Q: The target is a GST N-terminal domain-containing protein from Petrosaviidae.

Target sequence: LFASEINPMAQVPTIVDGRFKLFESHAILRYLATVFPGVPDHWYPADLFTRAKLESVLDWHHSNLRRGAATYVLHTALGPALGLTPNPETAKEAEKLLSRSLGTIETVWLKGDAKFLNGNPQPSIADLSLVCEIMQLEVVGDERRDRILGPHDKVRAWMENVKKATSPHFDEVHELIFKLKARLNPAASKL

Starting binder: MFFLFTMILVKKLPKESEPVGDGISEYRLKNEDGHSVILYGPSIDNIDSMSDKELADMLRRSR

A: All structures and changes in binding here are predictions, not measurements.

Q: Binder N31 touches target P37, while binder R63 hydrogen-bonds to target Q11, V12 and S25, close to R66. Is N31->D/R63->M positive, negative or null for affinity?

A: Positive, the prediction says, so both replacements carry forward. D31 meets target F36, and M63 lies against target L74 and L82. Trading repulsion from R66 for hydrophobic contact plausibly helps, though neither replacement is tested alone.

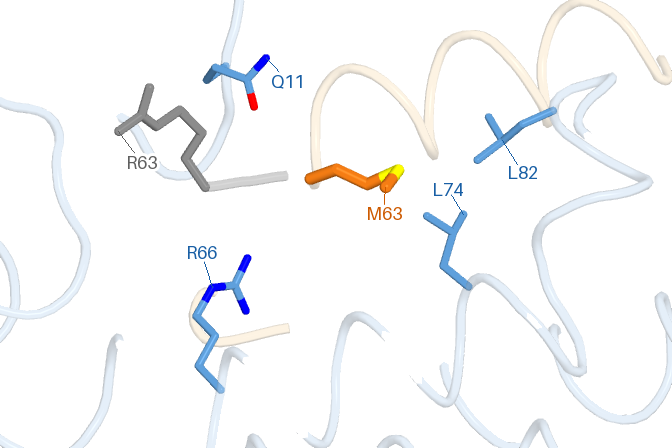
R63->M near target Q11, R66, L74 and L82, with the old binder overlaid on the new pose, the old side chain gray, the new orange and target residues blue. Here and below, any dashes link polar atoms that lie close in one sampled model; some don't hold up in repeat predictions, and the text doesn't count them.

Q: Binder Y40 rests against target F2, I6, T14 and V16; binder F3 grazes target P13, and binder D48 grazes target K179 and R183. Does F3->L/Y40->R/D48->Q improve complementarity?

A: No, predicted binding worsens. L3 contacts P13 and Q48 bonds to K179's backbone, but R40 keeps only the backbone bond to T14. A charge may suit that largely hydrophobic patch poorly.

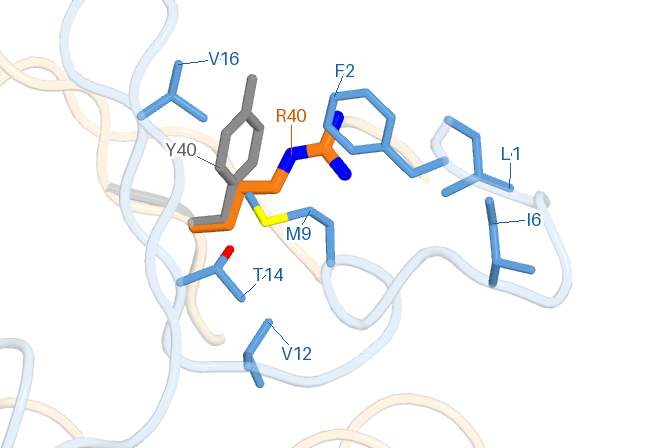
Y40->R beside target F2, I6, T14 and V16.

Q: Binder F2 contacts target P13 and S25, and binder P42 contacts target L176. Which binds more strongly, F2->W/P42->F or the best design so far?

A: The best design so far, as modelled. W2 lies against target R66 instead, and F42 adds target V12. Either larger side chain may be awkward to accommodate.

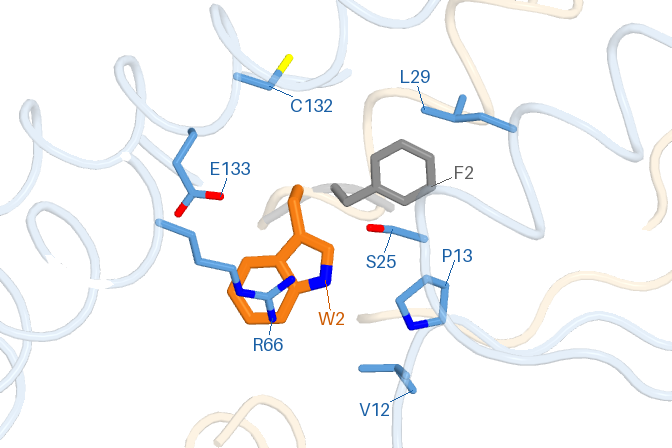
F2->W with target P13, S25 and R66.

Q: Binder I38 pairs its backbone with target V16, and binder S62 skims target Q11, V12 and R66. How does I38->L/S62->Y rate for affinity?

A: Negative, by prediction. L38 keeps the pairing and Y62 only brushes target L176. Binder R61 loses its backbone bond to V12, perhaps disturbed by the neighboring tyrosine.

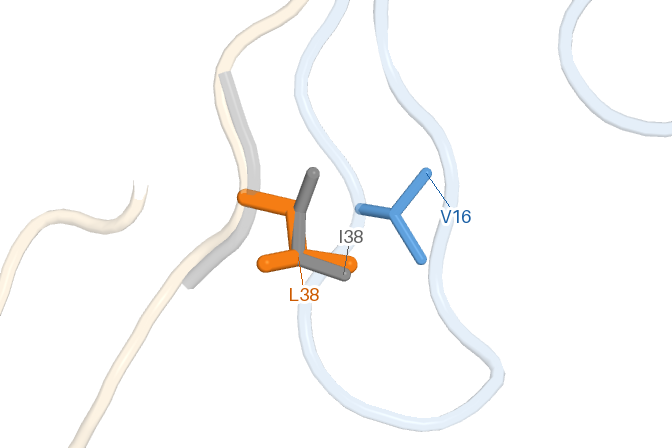
I38->L opposite target V16.

Q: Binder M1 lightly touches target C132, Q136, L176 and L180; binder K11 and D45 just reach target H169 and K179, respectively. Does M1->L/K11->R/D45->E improve the fit?

A: No, computed binding is about unchanged, and the replacements are dropped. L1 meets target I177 and bonds through its backbone to Q136, but R11 and E45 hardly engage the target.

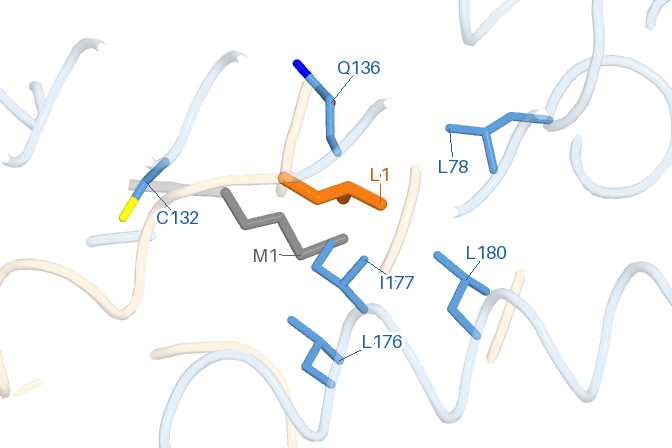
M1->L among target Q136, L176, I177 and L180.

Q: Binder K11 sits at the edge of target H169, and binder Y40 covers the patch around target F2. How does K11->Q/Y40->N rank against the best design so far?

A: They look equivalent in the prediction, so nothing carries forward. Binder Q11 contacts H169, and N40 keeps the backbone bond to target T14 while adding another hydrogen bond to it. These gains may offset losing the ring.

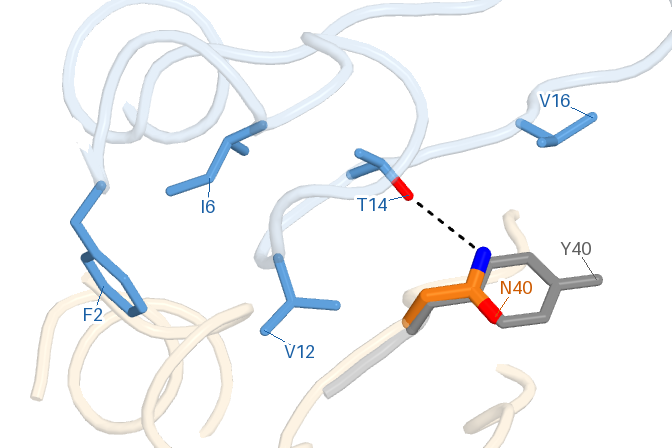
Y40->N with target F2, T14 and V16.

Q: Binder I44 leans on target L176, and binder L55 on target R183. Is I44->N/L55->I positive, negative or null?

A: Negative for expected affinity. N44 makes a backbone bond to target K179 and I55 adds target L180, while binder L59 leaves target L82. Losing hydrophobic contact at position 44 could contribute.

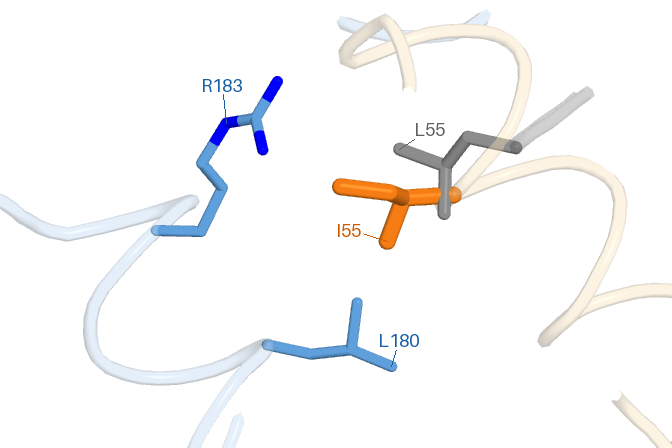
L55->I beside target L180 and R183.

Q: Binder Y40 spans target F2, I6, T14 and V16, while binder S51 brushes target R183. Does Y40->W/S51->W improve complementarity?

A: No, predicted binding is far worse. W40 holds T14 and V16 but loses target F2 and I6, and W51 gains nothing. The indole may fit that patch badly, though W51 could also strain its loop.

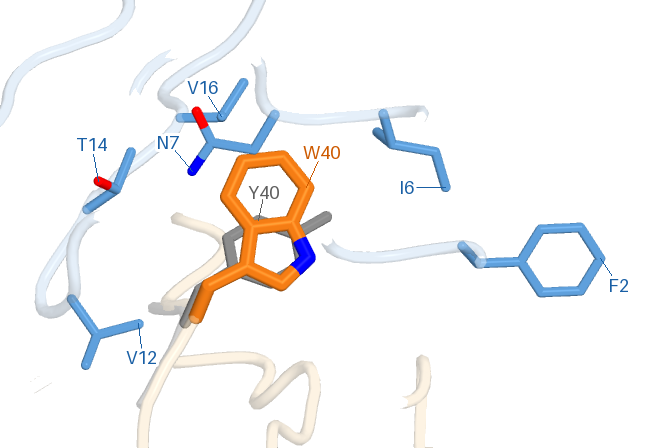
Y40->W near target F2, I6, T14 and V16.

Q: Binder L29 grazes target F36, and binder R61 bonds to the backbone of target A10 and V12. Which binds more strongly, L29->Y/R61->Q or the best design so far?

A: Neither; they are modelled as about equal, and the earlier design stays. Y29 finds no lasting contact. Q61 loses the A10 hydrogen bond but still touches it and pairs with V12, which may be enough.

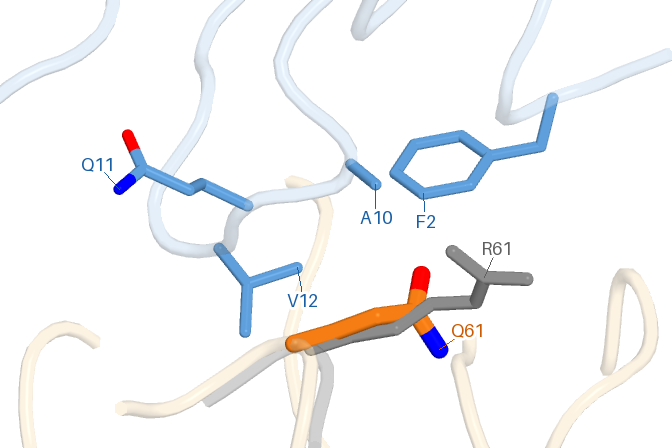
R61->Q with target A10, Q11 and V12.

Q: With binder L29 just reaching target F36 and binder I44 against target L176, how does L29->E/I44->V rate?

A: Negative for predicted affinity. Neither new side chain holds a target contact. Valine may be too short to reach L176, though the added charge could also matter.

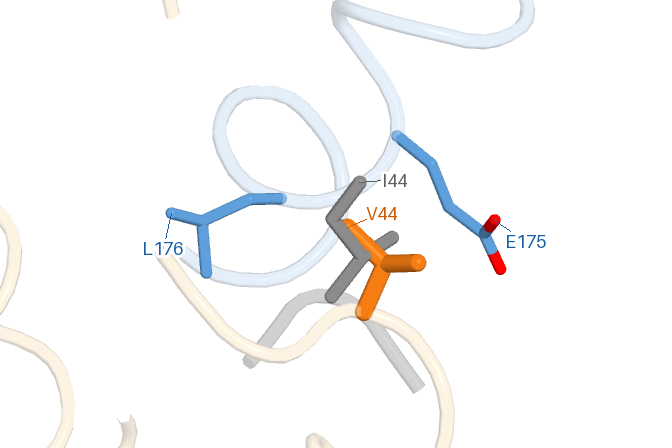
I44->V near target E175 and L176.

Q: Binder L39 contacts target I15; binder L29 skims target F36, and binder D48 skims target K179 and R183. Does L29->N/L39->F/D48->E improve the fit?

A: No, computed binding stays about level, so none is kept. F39 adds target L32, N29 has no stable partner, and E48 remains peripheral. These positions seem fairly tolerant.

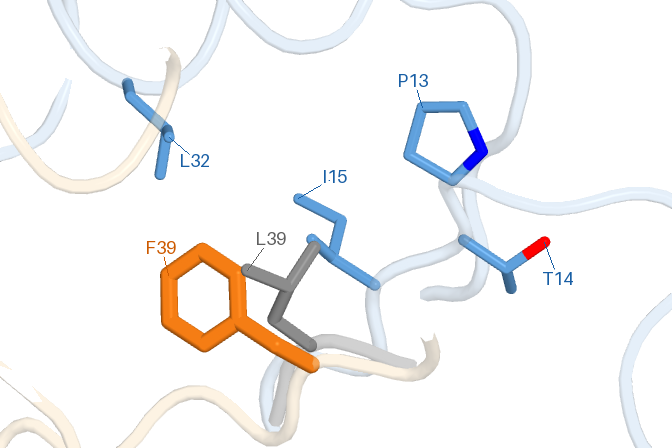
L39->F beside target I15 and L32.

Q: Binder F3 brushes target P13, and F5, in the binder's first helix, lies against target L128 and C132. How does F3->H/F5->E rank against the best design so far?

A: The variant appears stronger in the prediction, and both replacements carry forward. H3 settles against P13, E5 keeps the old contacts and adds target L29, and the backbones of binder M1 and F2 bond to target Q136. With target S25 and R66 nearby, this site may welcome polar groups, though the replacements' effects cannot be separated.

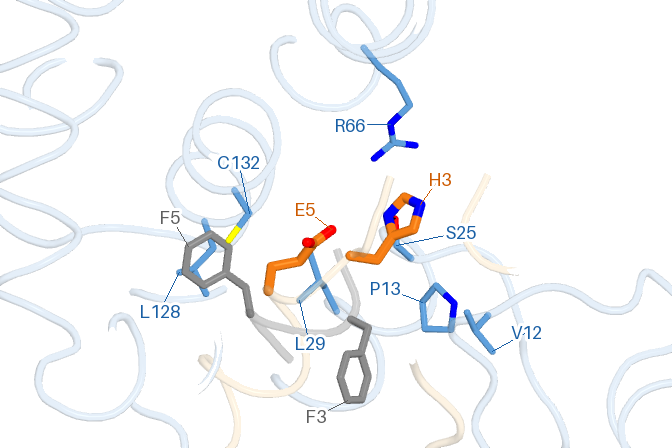
F3->H/F5->E among target P13, S25, L29, R66, L128 and C132.

Q: Binder L9 nestles among target L29, L32, A33, V39, W43, I125 and L128. Binder I47 contacts target L176, K179 and L180, with a backbone bond to R183. Is L9->A/I47->Q positive, negative or null?

A: Negative for modelled affinity. The pose shifts, A9 meets target H169, and Q47 hydrogen-bonds to K179 but leaves L180 and R183. Alanine probably cannot fill leucine's hydrophobic pocket, although Q47 may share the blame.

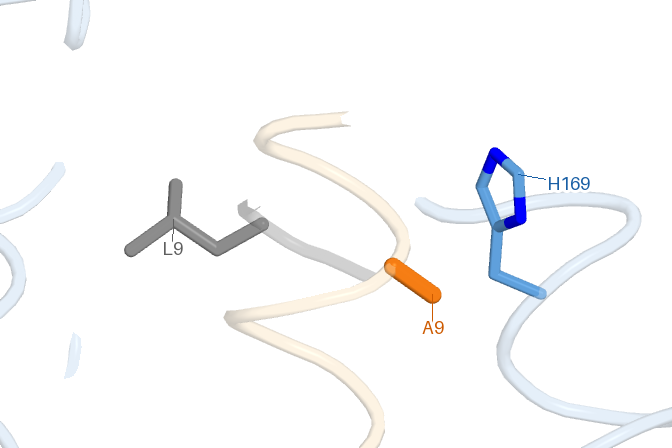
L9->A with target H169, the old binder overlaid on the new pose.

Q: Binder I38 pairs with target V16, while binder I44 and D48 touch target L176 and K179, respectively. Does I38->V/I44->P/D48->G improve complementarity?

A: No, binding is expected to weaken. V38 preserves the pairing, but P44 and G48 make only glancing contacts. Proline and glycine may reshape or loosen their loop.

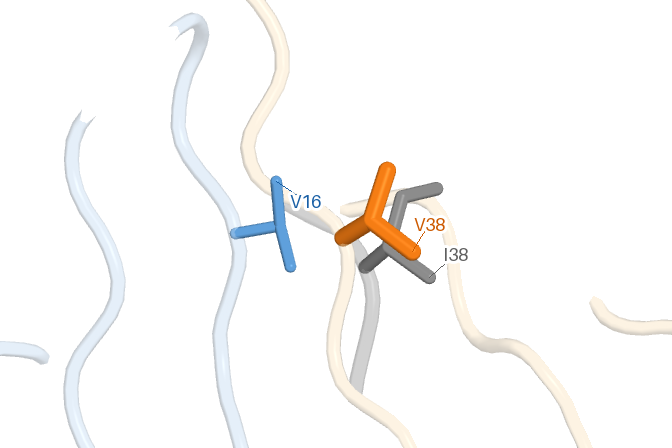
I38->V opposite target V16.

Q: Binder T6 lightly touches target I28, L29 and L32, and binder M50's backbone bonds to target R183. Which binds more strongly, T6->V/M50->Y or the best design so far?

A: The best design so far, by prediction. V6 rests on I28 and Y50 keeps the bond, so the local contacts offer no explanation. Binder F2 does lose its backbone bond to target Q136.

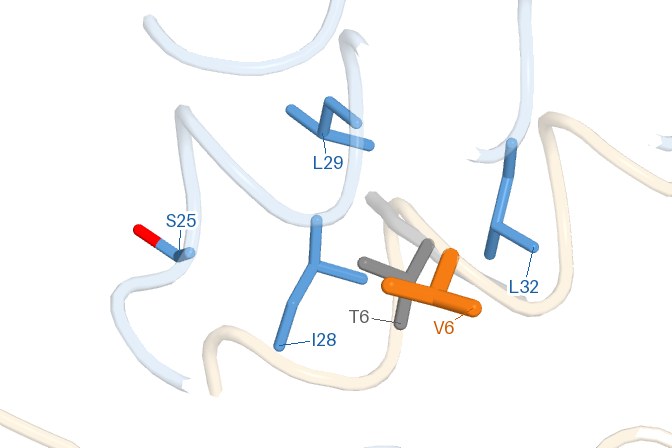
T6->V near target I28, L29 and L32.

Q: Binder F2 contacts target Q136, I177 and L180; binder K11 meets target H169; binder I47 engages target L176, K179, L180 and R183. How does F2->L/K11->R/I47->V rate?

A: Positive for predicted affinity, and all three are kept. L2 fits against L176 and I177 with the Q136 backbone bond intact, R11 adds target T166, and V47 retains L176 and K179. Smaller hydrophobic side chains may sit more easily along this target helix, but no replacement is isolated.

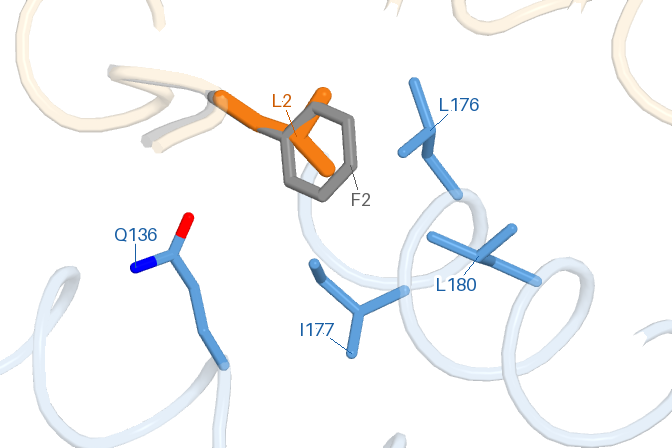
F2->L among target Q136, L176, I177 and L180.

Q: Which design is best overall?

A: The one carrying F2->L/F3->H/F5->E/K11->R/N31->D/I47->V/R63->M. It is predicted to bind far better than the start, with a confidently modelled interface.

Final binder: MLHLETMILVRKLPKESEPVGDGISEYRLKDEDGHSVILYGPSIDNVDSMSDKELADMLRRSM

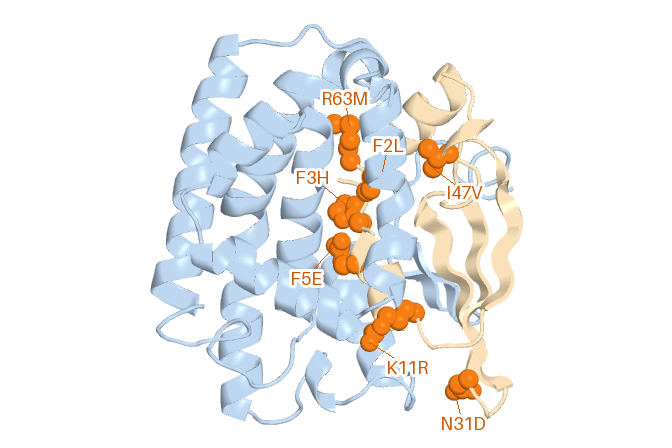
The whole final complex, target pale blue and binder pale orange, with side chains that differ from the start as orange spheres.

Q: What does this target want from a binder?

A: The predictions favor a hydrophobic face on the first helix, with binder L9 in the pocket around target W43 and I125, and binder L4 and I8 against target V173. Polar residues suit the neighboring site: in the final model, binder H3 hydrogen-bonds to target S25 and binder E5 forms a salt bridge with target R66.

They also favor aliphatic side chains at binder positions 2, 44 and 47, along the target helix bearing V173 and L176, and an uncharged residue such as methionine at binder 63, by target L74. Binder I38 and Y40 pair their backbones with target V16 and T14, and asparagine appears tolerable at 40.

They argue against arginine or tryptophan at binder 40, tryptophan at 2, alanine at 9, a positive charge beside target R66, and replacing binder I38 or I44. Each of these preferences is inferred from replacements made in combination.